# Design review: a nanobody against a bacterial cupredoxin domain-containing protein

Target, a cupredoxin domain-containing protein: MKHVQPAIMAGMFLSFSLLASPLYADEAEVKPVTFKAEVGEDGTQVVEILGGEYFFTPNRIIVKVNIPVVLRVRKESYVVPHNIAIKAPDAGIDFDVDFGREASEIKFTPTKKGEYPMECTKQLLWFKSHKESGMVGVLEVVD

Starting nanobody, numbered sequentially along the chain: QVQLVESGGGLVQPGRSLRLSCAASGYTIEDKILAWYRQAPGKQRELVASIASTGRTNYADSVKGRFTISRDNGKNTVYLQMNSLKPEDTAVYYCNVFLTEYWGQGTQVTVSS

Here is the predicted structure of the unmutated complex.
Amino acid sequence: MKHVQPAIMAGMFLSFSLLASPLYADEAEVKPVTFKAEVGEDGTQVVEILGGEYFFTPNRIIVKVNIPVVLRVRKESYVVPHNIAIKAPDAGIDFDVDFGREASEIKFTPTKKGEYPMECTKQLLWFKSHKESGMVGVLEVVD
Amino acid sequence: QVQLVESGGGLVQPGRSLRLSCAASGYTIEDKILAWYRQAPGKQRELVASIASTGRTNYADSVKGRFTISRDNGKNTVYLQMNSLKPEDTAVYYCNVFLTEYWGQGTQVTVSS
């Protein structure tokens, strides 16, 4: 039985709270982090995406339809493989790209409004897939 | 204004079924990704199931094979069929437009003898 002191000191509730909170990417609820791209002077919508274990940030990305998009995707760690995939060929959005610590650029032009799941589909042998661990997002295409 | 209204919760015995509904108004769900979350007392809110506009579904491991998410775009409604209910399914169930601030107020599901 472990009495590593959580509950003993009056001024220490904040310490105890921090020890009780899970810090892993497999937390149950994925919180939205939204980015709305602007159309730049070169006519493209650029979005910077950071991937980690197990997240994309931002995880909700808003872009305009019929305007070129450039995603620049990089990861935090060297070891765990990650990809970013959207499968919506009827909307002009069809890619599956492994990415590393240096940014990978992904270019497409969405042709149909709507919401499209954005996922990491990697899975290490005995473990949950990265998608099941929370590495998911949404590309929202608007007028 | 956008509203998501859940219904169909209640108290049931283990092994029984419930069907939850989430009706949207002020918002068209046809091209959206919809999700059900749940929050048990003292726990963080967790994803239960999601459904894309294409009909593709995802489920938490704890509910696979027992729960089915579905949508009826004509009724602007999303459903959660919950079969073989267990006490650990006891929670408030929330409808959400996936990865947005649009949440329903929740419906209580209690599975108890």

All structures and effects described here were computed from predicted complexes, not measured.

## CDR contacts around target Glu115 and Val138

The first mutant combined I33P in CDR1 with L99D in CDR3, which worsened predicted binding. In the starting design, binder Ile33 lay against target Glu115, Pro117 and Val138, with a backbone hydrogen bond to Glu115. Binder Leu99 nestled among target Val30, Asn59, Gly137 and Val138, its backbone bonded to Arg60. Proline lacks a backbone NH and aspartate is costly to bury, so either could have hurt, but the mutant could not be placed reliably.

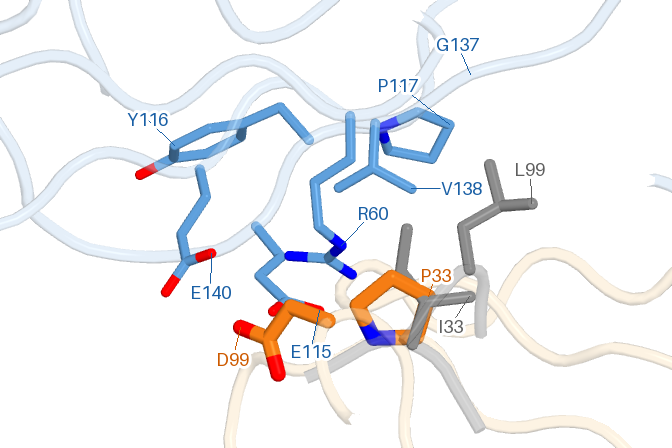
I33P and L99D overlaid on the earlier pose near target Arg60, Glu115 and Val138, with old side chains gray, new ones orange and target residues blue. Throughout, dashed lines are the polar contacts of just the one model drawn; some don't hold up in repeat predictions, and the text doesn't count them.

K32R in CDR1 and A52F in CDR2 were examined together, and predicted binding was diminished. Binder Lys32 had touched target Glu115, and Ala52 target Pro117. Phenylalanine may have been too bulky, though the uncertain pose left neither change singled out.

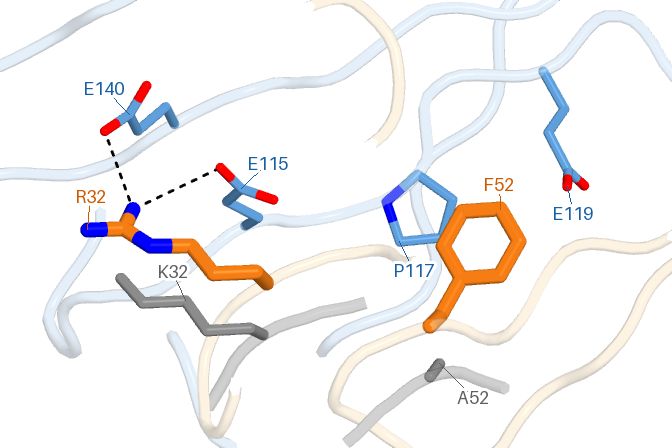
K32R and A52F with target Glu115, Pro117 and Glu119.

Edited by I33K alone, the nanobody was expected to bind less strongly. No dependable pose emerged. Even with target Glu115 nearby, a charged side chain was probably a poor substitute for isoleucine against the nonpolar Pro117 and Val138.

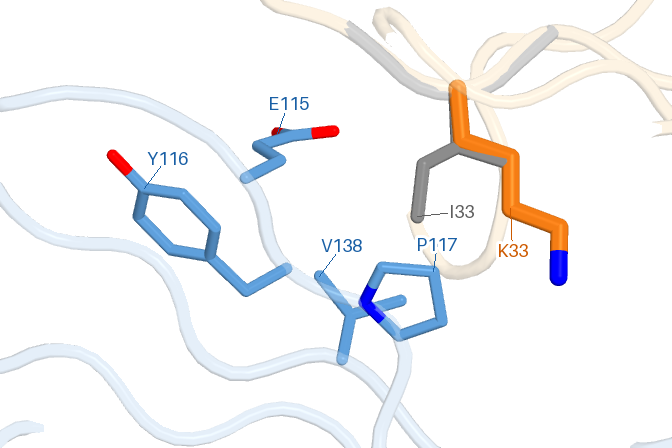
I33K overlaid on the earlier pose, with target Glu115, Pro117 and Val138.

Pairing I33T with L99A lowered predicted affinity. Both changes removed hydrophobic bulk from binder residues that had shared target Val138. That loss was a plausible cause, although the model did not settle on a binding mode.

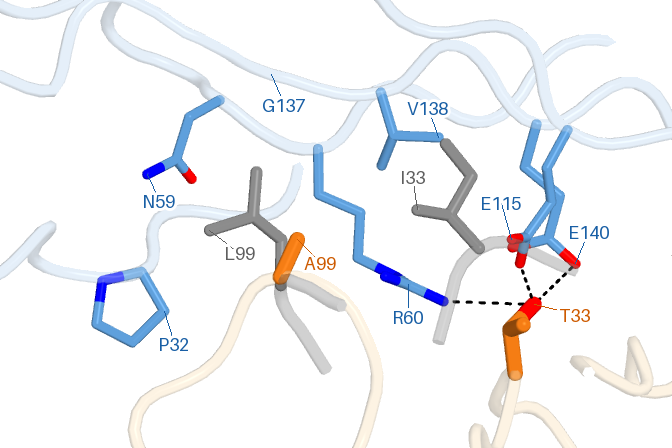
I33T and L99A with target Arg60, Glu115 and Val138.

Taken on its own, L99H appeared to disfavor binding in the model, and its placement was doubtful. A flat, polar imidazole probably could not reproduce leucine's fit between target Val30 and Val138.

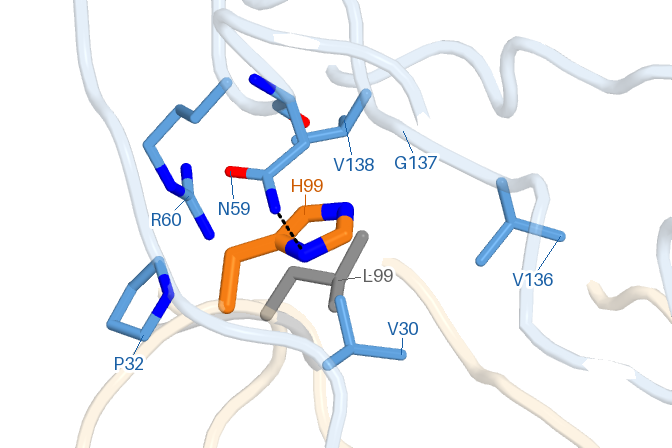
L99H with target Val30, Asn59 and Val138.

Next came L99F, which worsened predicted binding. The side chain stayed hydrophobic, yet the complex was again poorly defined. This suggested that the site around target Gly137 and Val138 was sensitive to shape as well as polarity.

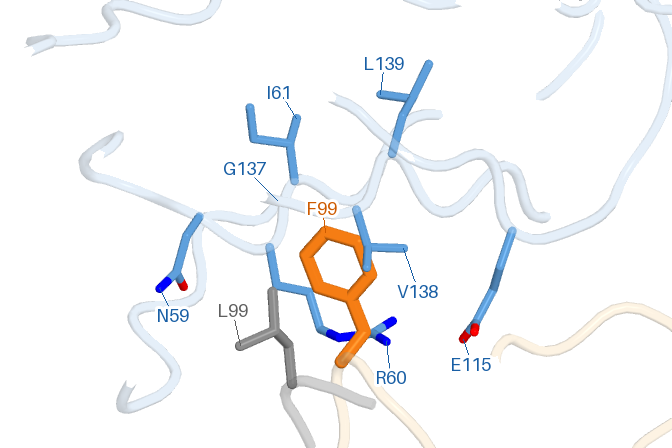
L99F overlaid on the earlier pose, with target Arg60, Gly137 and Val138.

F98Y, at the neighboring CDR3 position, was then examined, and predicted binding was greatly enhanced. Tyrosine kept phenylalanine's backbone hydrogen bond to target Arg60 and its contact with Val138, but no longer touched Val136. Binder Leu99 also lost target Asn59.

The gains lay in the framework: binder Arg38 formed a salt bridge with target Asp26, while Glu46 settled against target Asp26 and Leu47 against target Glu27. Closer engagement of this acidic loop may have driven the improvement, but the contacts did not explain how a hydroxyl brought it about. This mutant became the current lead.

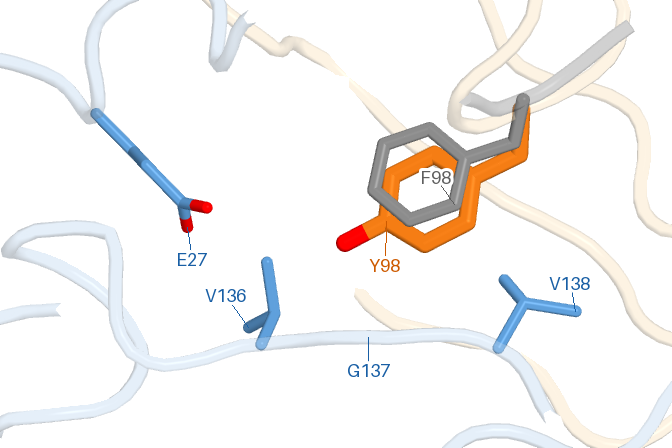
F98Y with target Glu27, Val136 and Val138.

## CDR2 near target Lys131, and the adjoining CDR contacts

With N58R added in CDR2, the current lead was predicted to bind more strongly. Asparagine had only grazed target Lys131. The longer arginine lay along it and formed a salt bridge with target Glu27, which apparently outweighed the nearby positive charge.

Elsewhere, binder Arg56 paired with target Glu119 while also nearing Lys131, and binder Glu101 met target Pro32. Binder Lys32 lost its salt bridges to target Glu115 and Glu140. N58R was carried forward alongside F98Y.

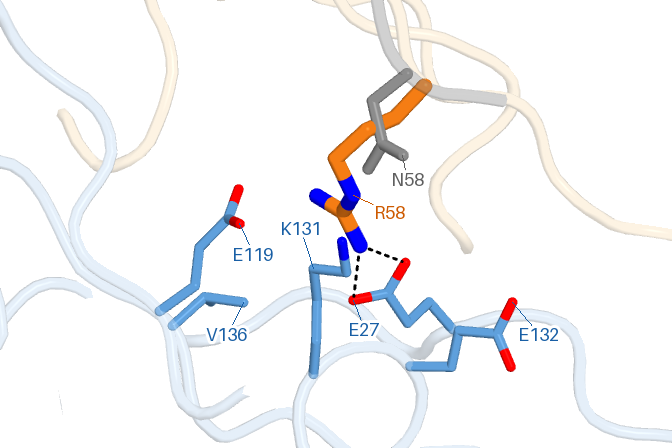
N58R with target Glu27, Glu119 and Lys131.

Combining R58L with T100R in CDR3 sharply lowered predicted affinity, leaving no trustworthy pose. Leucine could not form the salt bridge to target Glu27. Binder Thr100 had rested on target Arg60, so an arginine there risked repulsion. The two effects could not be separated.

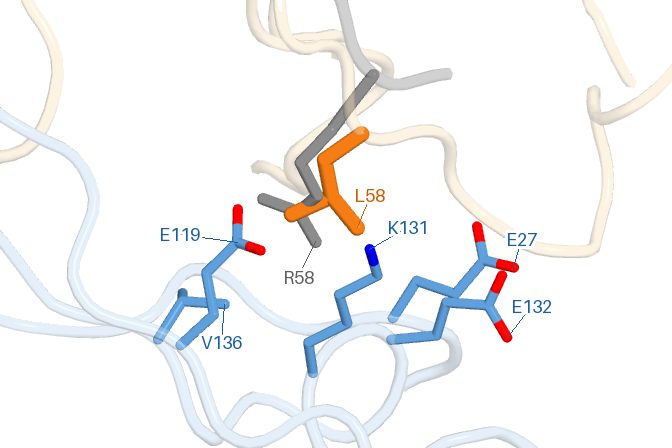
R58L with target Glu27, Glu119 and Lys131.

By itself, L99K appeared to disfavor binding in the prediction. Lysine kept the backbone bond to target Arg60 and the contacts with Val30 and Val138, touched Asn59, and made a salt bridge with Glu27. However, it gave up leucine's contacts with target Val136 and Gly137, and binder Ile33 lost target Tyr116. Even a further salt bridge, from binder Lys64 to target Glu132, did not compensate, suggesting that leucine's close fit mattered more than extra charge pairs.

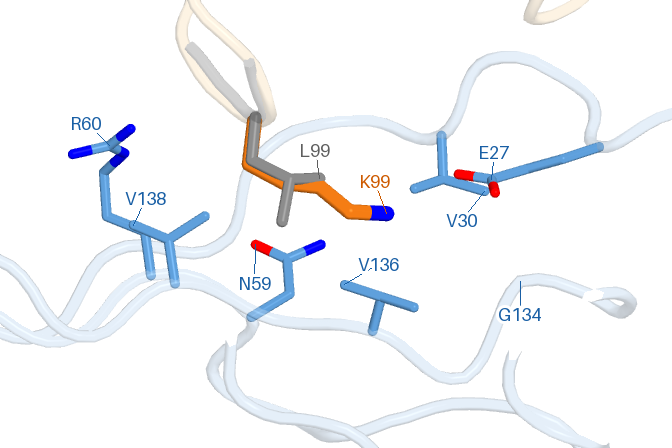
L99K with target Glu27, Val30, Val136 and Val138.

The charge reversal R58D worsened predicted binding. Aspartate formed a salt bridge with target Lys131, but lost the one to Glu27 and sat near the like-charged Glu119. Binder Arg45 also lost its close packing against target Glu29, and Glu101 its contact with target Pro32. The surrounding acidic residues seemed to count for more than the lysine.

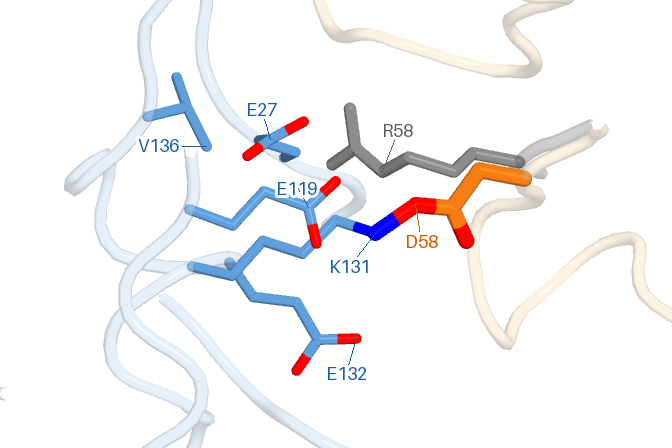
R58D with target Glu27, Glu119 and Lys131.

When D31Y in CDR1 and S53I in CDR2 were examined together, predicted binding was greatly diminished. Binder Asp31 had lain against target Gly114, sharing a backbone hydrogen bond with Glu115, which binder Ser53 only brushed. Larger side chains might have crowded this target strand, but the pose was too uncertain to tell.

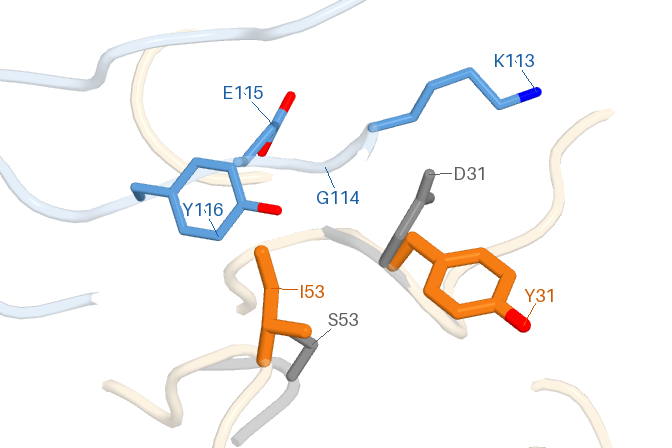
D31Y and S53I overlaid on the earlier pose, with target Lys113, Gly114 and Glu115.

Edited by R58Y, the current lead was expected to bind far less strongly. Tyrosine still leaned on target Lys131 and avoided repelling it, but had no charge to offer Glu27. Binder Arg56 also lost its salt bridge to target Glu119. Binder Lys32 regained its bridges to target Glu115 and Glu140, which apparently did not make up the difference.

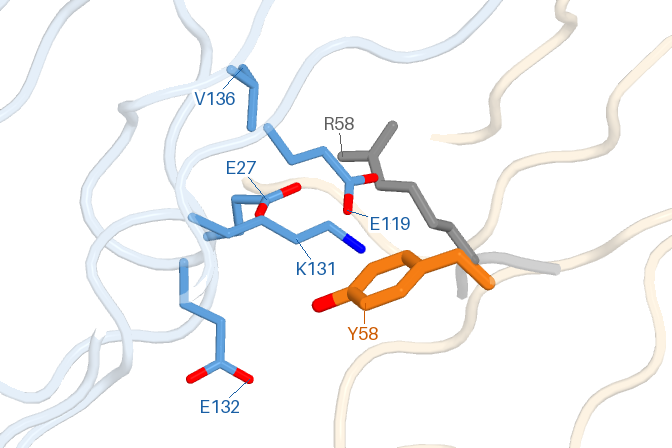
R58Y with target Glu27, Glu119 and Lys131.

## CDR3 near target Pro32 and Arg60, and the CDR2 contacts

L99W lowered predicted affinity by a large margin, and no credible binding mode was found. The indole was probably too large for the space leucine filled between target Val30 and the Val136–Val138 strand, consistent with the result for phenylalanine.

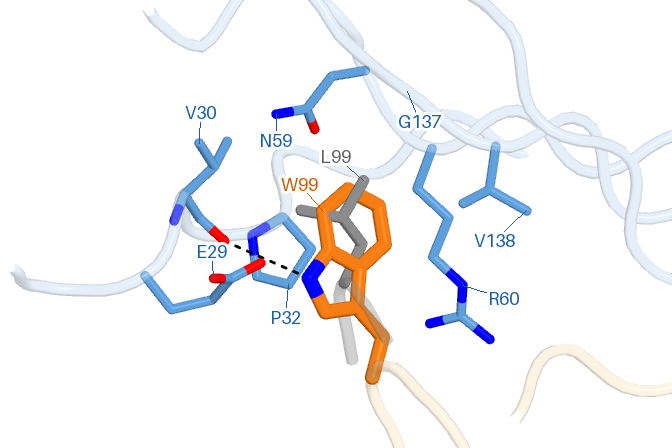
L99W with target Val30, Gly137 and Val138.

Taken together, T100S and E101D in CDR3 appeared to favor binding in the model. Binder Thr100 had pressed against target Arg60, and Glu101 against target Pro32. Their shorter replacements made only glancing contact, so no new interaction explained the gain. Trimming may have eased crowding beside binder Leu99, but neither change was tested alone. Both were kept in the current lead.

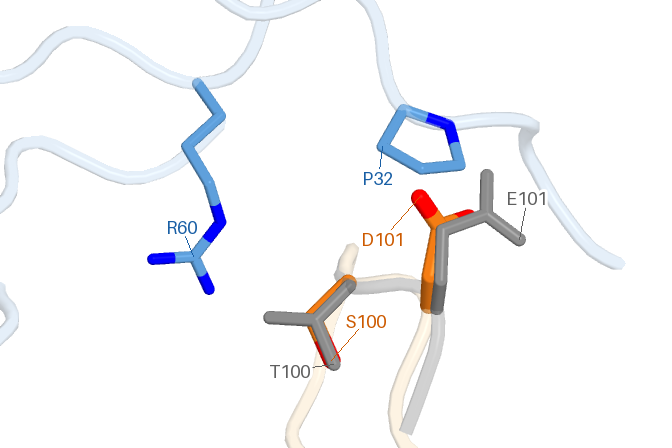
T100S and E101D with target Pro32 and Arg60.

S53E with L99I made predicted binding much worse and the pose unreliable. Glutamate would have put a negative charge near target Glu115, where serine had made slight contact. Isoleucine branches closer to the backbone than leucine and might have fitted less well among target Val30, Asn59 and Val136–Val138. Either change could have been responsible.

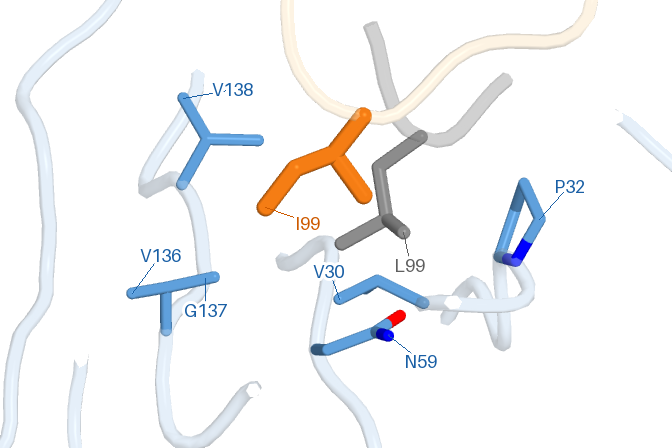
S53E and L99I were paired in this mutant, of which L99I is shown with target Val30, Asn59 and Val138.

R58Y was examined again, now alongside T100S and E101D, and predicted binding was diminished. As before, tyrosine kept the contact with target Lys131 but lost the salt bridge to Glu27. Seeing this in both backgrounds supported a role for arginine's charge.

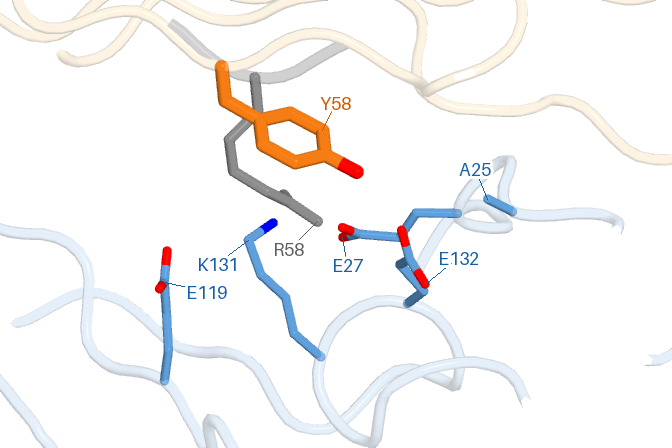
R58Y with target Glu27, Lys131 and Glu132.

## The overall lead and the target's preferences

The best design carried N58R, F98Y, T100S and E101D. It had a confidently modelled interface and was predicted to bind far better than the starting nanobody.

Final sequence: QVQLVESGGGLVQPGRSLRLSCAASGYTIEDKILAWYRQAPGKQRELVASIASTGRTRYADSVKGRFTISRDNGKNTVYLQMNSLKPEDTAVYYCNVYLSDYWGQGTQVTVSS

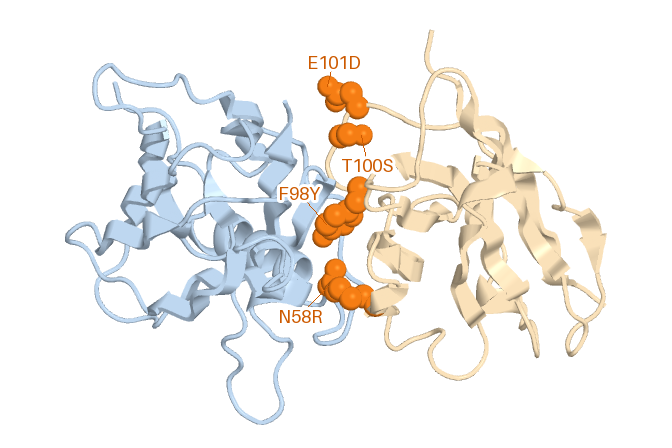
The whole final complex, with the target pale blue, the binder pale orange and side chains that differ from the start as orange spheres.

The predictions favored a closely fitted hydrophobic center around target Val138, formed by binder Ile33, Tyr98 and Leu99. Backbone hydrogen bonds tied binder positions 31 and 33 to target Glu115, and positions 98 and 99 to target Arg60. Tyrosine was strongly preferred to phenylalanine at 98, and the shorter Ser100 and Asp101 were preferred as a pair.

At the target's acidic loop, the predictions favored positive partners. Binder Arg58 paired with target Glu27, and the untested framework residues Arg38 and Arg45 paired with target Asp26 and Glu29. Binder Tyr37, Leu47 and Trp103 added nonpolar contact along the same loop.

The predictions argued against aromatic or charged replacements for binder Leu99, lysine at 33, and aspartate or tyrosine in place of Arg58. Larger residues at binder positions 31, 32, 52 and 53 also fared poorly, though only in paired changes with uncertain poses.